# Fitting an antibody to acidic helices and a neighbouring loop

This site on an IrrE N-terminal-like domain-containing protein, from a marine sediment metagenome, posed a mixed chemical problem. Its helices carried carboxylates, which are costly to remove from water, beside a loop presenting valines, proline and asparagine. The structures and binding outcomes described here were all computed, not measured.

Target sequence: MKIKVPPTIKVLSHTYNVRFDTKDLVANGAMGLTRHLHQEIILDGVNVPPSELNQTFLHELLHIVERHFCLKLGDDDIDRISEGMAVVLFDNLGIELDWSGIKEE

Starting antibody Fv: VH: EVQLVESGGGLVQPGGSLRLSCAASGFTFRKFYMSWVRQAPGKGLEWVSLIKKSGSSYYADSVKGRFIISRDNSKNTLYLQMNSLRAEDTAVYYCARNIGFNYFGVWGQGTTVTVSS VL: DIQLTQSPSFLSASVGDRVTITCRASQGIGKLFAWYQQKPGKAPKLLIYGASSLHSGVPSRFSGSGSGTEFKLTISSLQPEDFATYYCQQAYDPNSVTFGQGTRLEIK

Predicted structure:
Amino acid sequence: MKIKVPPTIKVLSHTYNVRFDTKDLVANGAMGLTRHLHQEIILDGVNVPPSELNQTFLHELLHIVERHFCLKLGDDDIDRISEGMAVVLFDNLGIELDWSGIKEE
Amino acid sequence: EVQLVESGGGLVQPGGSLRLSCAASGFTFRKFYMSWVRQAPGKGLEWVSLIKKSGSSYYADSVKGRFIISRDNSKNTLYLQMNSLRAEDTAVYYCARNIGFNYFGVWGQGTTVTVSS
Amino acid sequence: DIQLTQSPSFLSASVGDRVTITCRASQGIGKLFAWYQQKPGKAPKLLIYGASSLHSGVPSRFSGSGSGTEFKLTISSLQPEDFATYYCQQAYDPNSVTFGQGTRLEIK
């Protein structure tokens, strides 16, 4: 099942913009970043394998869920949950993410 | 200054075991994926293993089931436990800090492993 | 596994020359590709990642290009310190990172 990744993600009343931006991420050794104050999800669409891009997206979505549902997961649990959910969604349920609608900024 | 310093190489007999260490400094170790890459004498580069921040690991087929990559974030140290060593494992073993998933941006100077009777 | 084949395997050139090394992948890998330099007795150094992005501290005479199955490393004006072996790397398959066989560059 192929799902087009939307350029915005809405969680409760908060709308986050999804974009690619490799420069700041590479400089900090990162593959993704969630900026709550700017309401942005920033991903490396160039330098990561497709499966890692999908998993990184789940990781960043978990930061948004953690923030707005007042959870206290921490980076280690977010890493583990995003890895496990990637197995469920992409390897077992056959979901394929289509990134063609996401722009480099 | 970012530094990676490998240790634990040496001479070992076939079937033996050896544990390599890589001491990291000058950066926030727990934030990076780390790798081992090896180079046999006079040969090219061969990726060995990669470990994520979470501890999840990937291995080259040639070492699966024999080598175990691990990390201790409290000691800023990467490890490679090498078991059931073979002559073809003879190489210089480099510790590397990854850029993104599997580019190798910072390298140590390597430690030599020789597997010989 | 994704196989990488470099050409040429050996290259001799003079200081000031423009040098191009080619790497071909056995399948399409987008821009998930890197170049490394290794001098004798030293660890490799990353030159280019993402097919064309220059790594920090790498001289601007180095450039990378390509996408899909064919990639090139260019040194625009060869310097004495560029004598080395150059390796390409695919970063597309998370389960099987592979390198090219290397290109040895000698400077006359």

H: and L: mark the binder's heavy and light chains, and residues without a prefix belong to the target. Numbering is sequential along each chain. Each candidate was made from, and compared with, the best design so far, called the reference.

## The heavy-chain loops and their light-chain neighbours

In silico, H:G100W was expected to lower affinity for the target. The glycine, in CDR-H3, had only grazed M31, and the candidate could not be placed reliably. The rigid indole may have been too bulky for this spot.

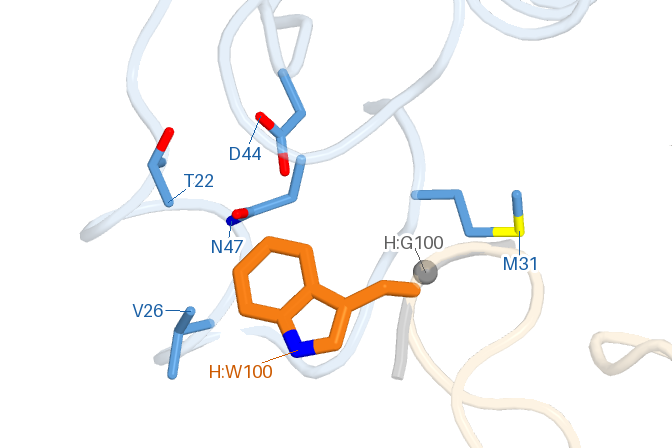
H:G100W is shown near T22, V26, M31, D44 and N47, with the old side chain gray, the new one orange and target residues blue. Only one of the repeated predictions is pictured each time, with dashes for its possible hydrogen bonds; some don't hold up in repeat predictions, and the text doesn't count them.

What H:S57A produced was essentially unaltered predicted binding. Neither serine nor alanine at this CDR-H2 position made steady contact with the target, and the starting design remained the reference.

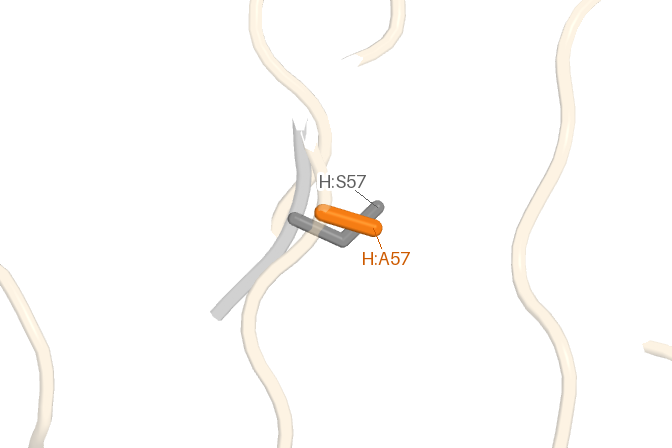
H:S57A is shown with no target residue near enough to draw.

Predicted affinity following H:F32Y + H:K53N + L:Y49H decreased. H:F32 had rested on G29, H:K53 had brushed D79, and the framework residue L:Y49 had lain against V26 and N47. No dependable complex emerged, so the three effects could not be separated.

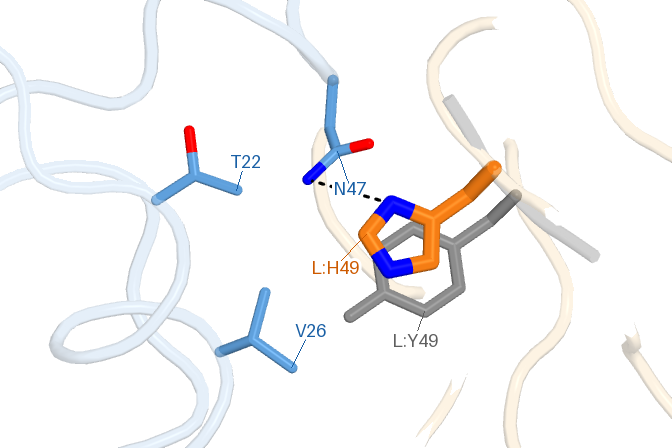
L:Y49H is shown with T22, V26 and N47.

As far as modelled binding went, H:G100Q + H:Y103R + L:P94R was detrimental. H:Y103 had packed against N47, while H:G100 had skimmed M31 and L:P94 had skimmed P49 and S51. The new arrangement was uncertain, but three long polar side chains may have been hard to accommodate there.

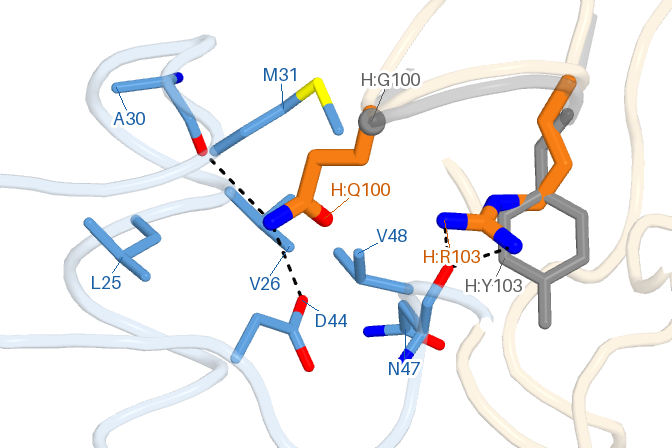
H:G100Q + H:Y103R is shown near V26, M31, D44, N47 and V48.

As I read the prediction, H:K52Y was a large loss for binding. The CDR-H2 lysine had formed salt bridges with E52 and E83 and a hydrogen bond to Q55, and the mutant found no convincing placement. Tyrosine is neutral and broad, so it probably could neither fit the same space nor offset the carboxylates.

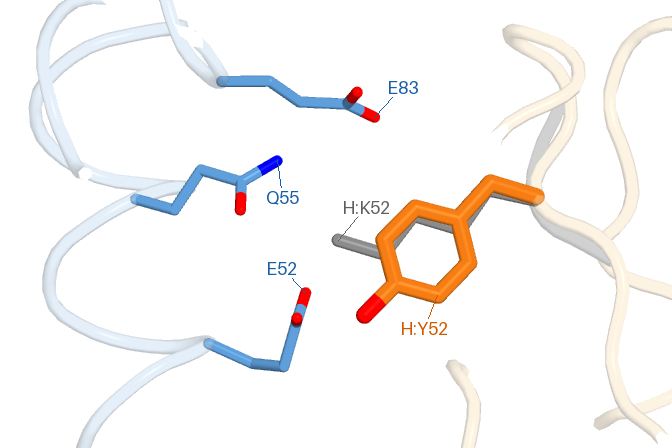
H:K52Y is laid onto the earlier design's pose beside E52, Q55 and E83.

In silico, H:Y58H + L:K31Y lowered affinity. H:Y58 had made only glancing contact with E52, as had L:K31 with V46. Those slight contacts did not explain the loss, and the candidate's own pose was unresolved.

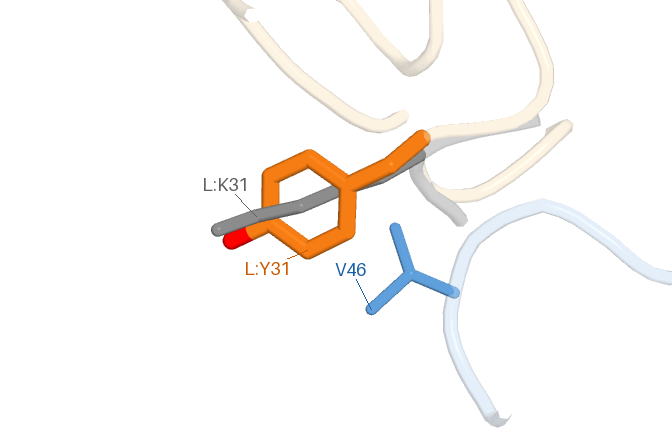
L:K31Y is shown beside V46.

## Around CDR-H3

What H:G100L produced was tighter predicted binding, and this candidate became the reference. Where glycine had hardly reached M31, leucine packed against V26, D44 and N47. Elsewhere, H:F101 gained contact with M31, H:K53 met D79, and H:Y103 hydrogen-bonded to the N47 backbone, although H:K52 lost its salt bridge to E83. Leucine apparently filled a space that glycine left empty and tryptophan could not use.

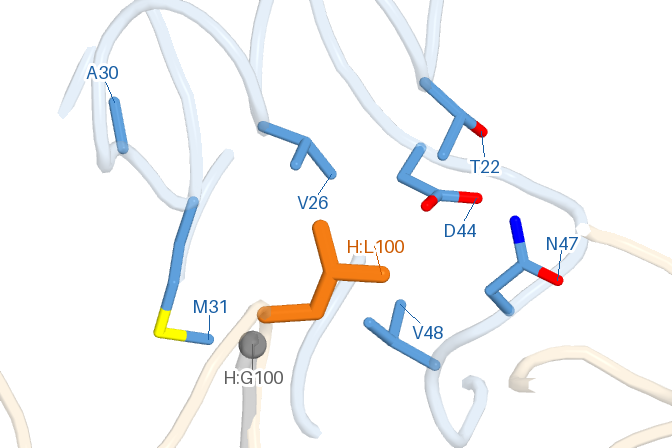
H:G100L is shown among T22, V26, M31, D44, N47 and V48.

Against this new reference, computed affinity following H:Y33I + H:L100R + L:P94Y fell sharply. The mutations replaced H:Y33 on M31, L:P94 on P49 and the newly packed leucine, and left no trustworthy pose. Burying a charge beside V26 was one plausible cost.

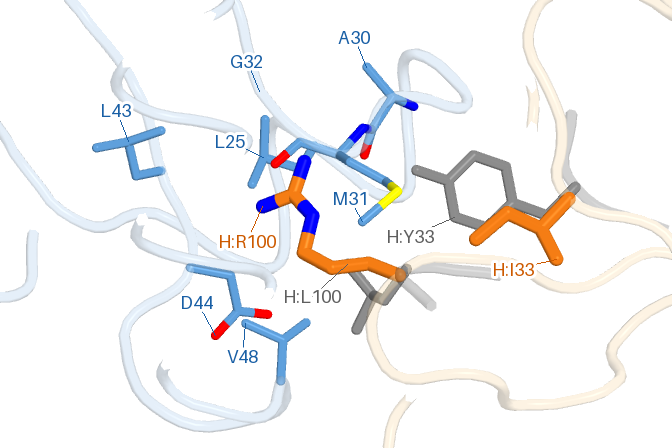
H:L100R + H:Y33I is laid onto the earlier design's pose near L25, M31, D44 and V48.

For predicted binding, H:Y33W + H:K53S + H:L100E was strongly detrimental. H:Y33 had contacted M31, H:K53 had formed a salt bridge with D79, and H:L100 had lain beside D44. The candidate's geometry was unreliable, but removing a positive charge and adding a negative one probably suited this acidic surface poorly.

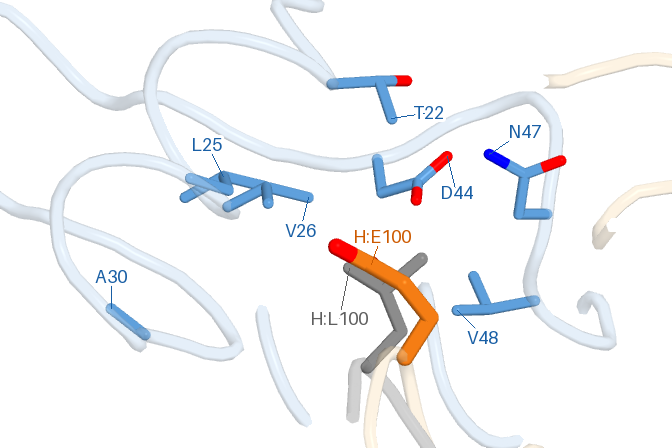
H:L100E is shown near V26, D44, N47 and V48.

## The target's loop and acidic helices

On my reading of the model, L:G30N + L:L32V was a gain for binding, and both CDR-L1 mutations were kept. Position L:30 made no steady contact before or after, and the smaller valine retained N47 but lost V48. H:F101 picked up V48, H:Y33 gained a hydrogen bond to E52, and H:Y103 changed how it bonded to N47. The benefit may therefore have come indirectly, as neighbours resettled.

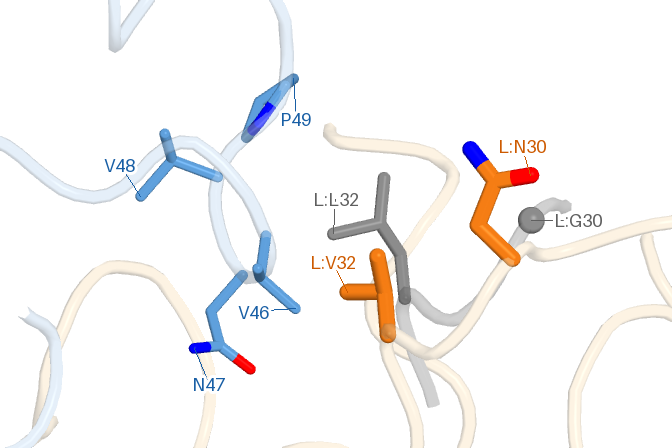
L:G30N + L:L32V is shown along V46, N47, V48 and P49.

In silico, H:S54F + H:S56A + H:N102A raised affinity, giving the next reference. Both serines had hydrogen-bonded to E83. In a shifted pose, their replacements did so through the backbone, while H:F54 spread over D79, R80 and E83 and H:A56 sat against E83. Position H:102 still made no steady contact. H:Y33 traded M31 for packing on E52 and a hydrogen bond to Q55, and H:F32 left G29.

Charged side chains have nonpolar stems that a ring can cover. Such packing may have helped here, though no mutation was tested alone.

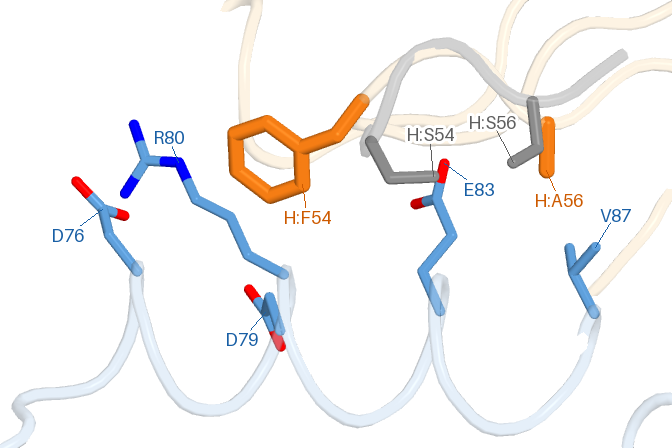
H:S54F + H:S56A is shown near D79, R80 and E83, with the old binder laid onto the new pose.

What H:S57A + H:Y103N + L:A91S produced was tighter modelled binding, and all three were carried forward. H:N103 gave up the tyrosine's hydrogen bond to the N47 backbone, H:A57 made no steady contact, and L:S91 grazed P49 as alanine had. H:S57A had been neutral in the starting design, and the contacts did not explain this gain.

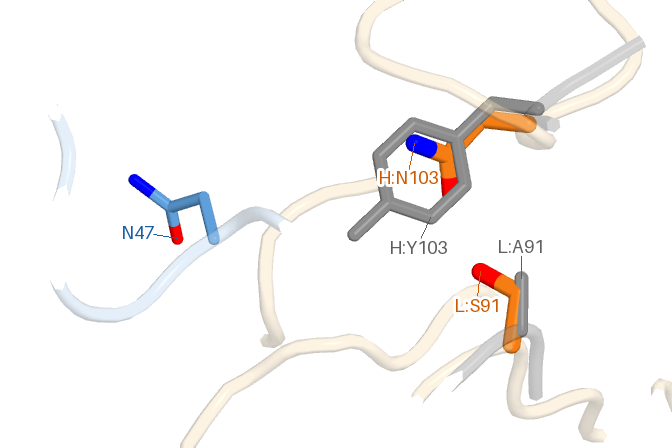
H:Y103N + L:A91S is shown with N47.

## The CDR-H2 tip and the light-chain edge

Predicted affinity following H:F54R + L:Y92E decreased greatly. Arginine formed a salt bridge with D76 and kept D79, but lost the ring's contacts with R80 and E83 and the backbone hydrogen bond. H:R30 meanwhile lost its own bridge to D76, so one ion pair merely replaced another. In CDR-L3, glutamate scarcely reached P50, on which tyrosine had rested. Either mutation could have been costly.

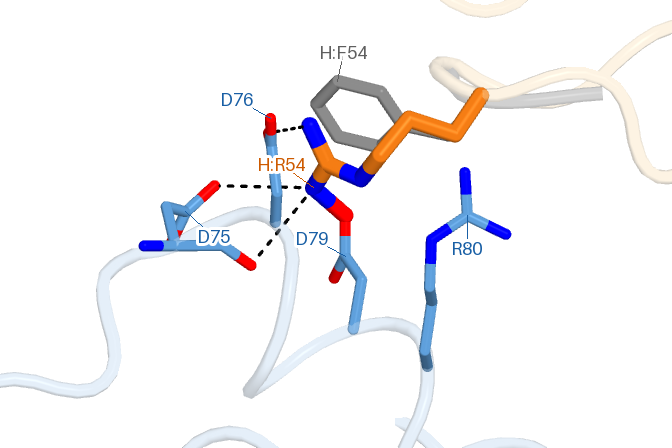
H:F54R is shown near D75, D76, D79 and R80, with the old binder laid onto the new pose.

As far as computed binding went, H:R30S + H:F54S + L:V32Y was highly detrimental. H:S30 lost the salt bridge to D76, and H:S54 hydrogen-bonded to E83 without covering the helix. L:Y32 stretched along G45 to P49 and made new hydrogen bonds to that loop's backbone. Those additions either failed to repay the heavy-chain losses or carried a cost of their own.

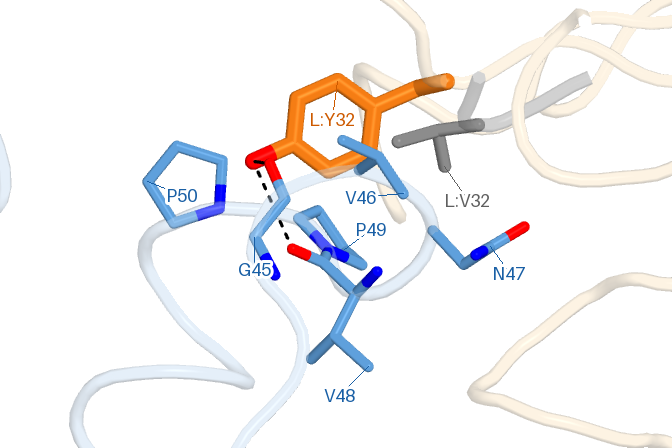
L:V32Y is shown along the stretch from G45 to P50.

The way I saw the prediction, L:K31F + L:Y92M was a large loss for binding. L:F31 leaned on V46 but lacked the lysine's backbone-to-backbone hydrogen bond with it, and L:M92 only brushed P49 and P50. Aromatic rings stack well on proline, so losing the tyrosine may have mattered alongside the missing bond.

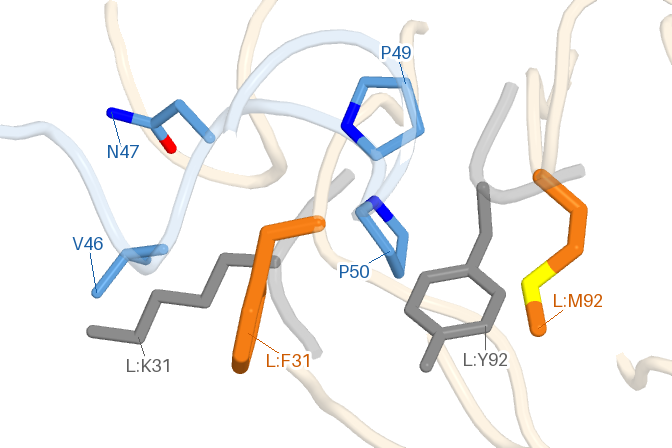
L:K31F + L:Y92M is shown with V46, N47, P49 and P50.

In silico, H:F54W + L:N30V + L:K31I reduced affinity. Tryptophan kept the backbone bond to E83, but its packing moved off that residue and onto D76. L:V30 lost the contact that asparagine had by then made with V46, and L:I31 touched V46 without the backbone bond. Extra hydrophobicity seemed a poor substitute for the earlier fit.

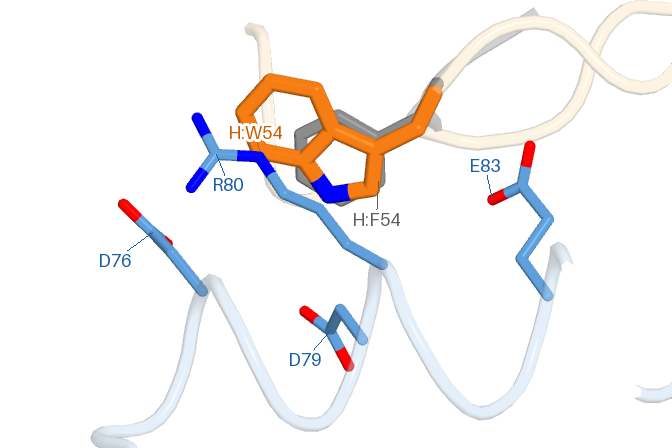
H:F54W is shown against D76, D79, R80 and E83.

What L:V32A + L:Y92R produced was weaker predicted binding. Valine had spanned N47, V48 and P49 in the reference, whereas alanine reached only N47. Arginine still lay on P50, but H:Y33 lost its packing on E52 and its bond to Q55. Thinner coverage of the loop may have contributed, as may the loss of the ring.

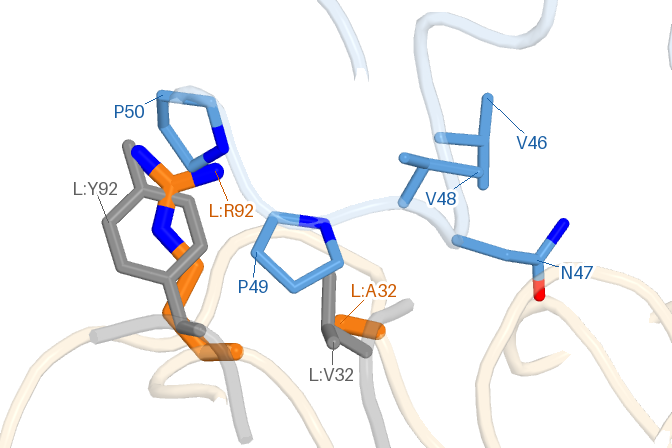
L:V32A + L:Y92R is shown along V46 to P50.

## The interface as a whole

The best design carried H:S54F + H:S56A + H:S57A + H:G100L + H:N102A + H:Y103N + L:G30N + L:L32V + L:A91S. It was predicted to bind far better than the start, through a confidently modelled interface.

Its sequence: VH: EVQLVESGGGLVQPGGSLRLSCAASGFTFRKFYMSWVRQAPGKGLEWVSLIKKFGAAYYADSVKGRFIISRDNSKNTLYLQMNSLRAEDTAVYYCARNILFANFGVWGQGTTVTVSS VL: DIQLTQSPSFLSASVGDRVTITCRASQGINKVFAWYQQKPGKAPKLLIYGASSLHSGVPSRFSGSGSGTEFKLTISSLQPEDFATYYCQQSYDPNSVTFGQGTRLEIK

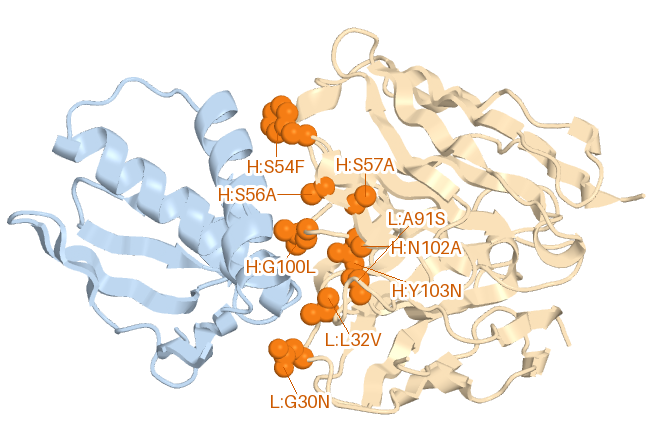
The final complex is shown with the target pale blue, the binder pale orange and side chains that differ from the start as orange spheres.

On the helices, the predictions favored positive charges facing the acids: H:K52 at E52, H:K53 at D79, and H:R30 and H:K31 at D76. Only H:K52 was tested alone. They also favored phenylalanine at H:54 over D79, R80 and E83, the backbone of H:53 to H:56 bonding to E83, and H:Y33 bonding to E52 and Q55.

Around the loop, they favored a medium-sized aliphatic residue at H:100, finally resting on M31 and V48, with aromatic rings at H:101 on P49 and L:92 on P50. A compact L:V32 covered N47 to P49, while L:N30 and the L:K31 backbone held V46.

The predictions argued against tyrosine at H:52 and tryptophan at H:100. Less directly, because the mutations came in groups, they disfavored polar or charged residues at H:100, hydrophobic replacements at L:31, and giving up H:F54 or L:Y92.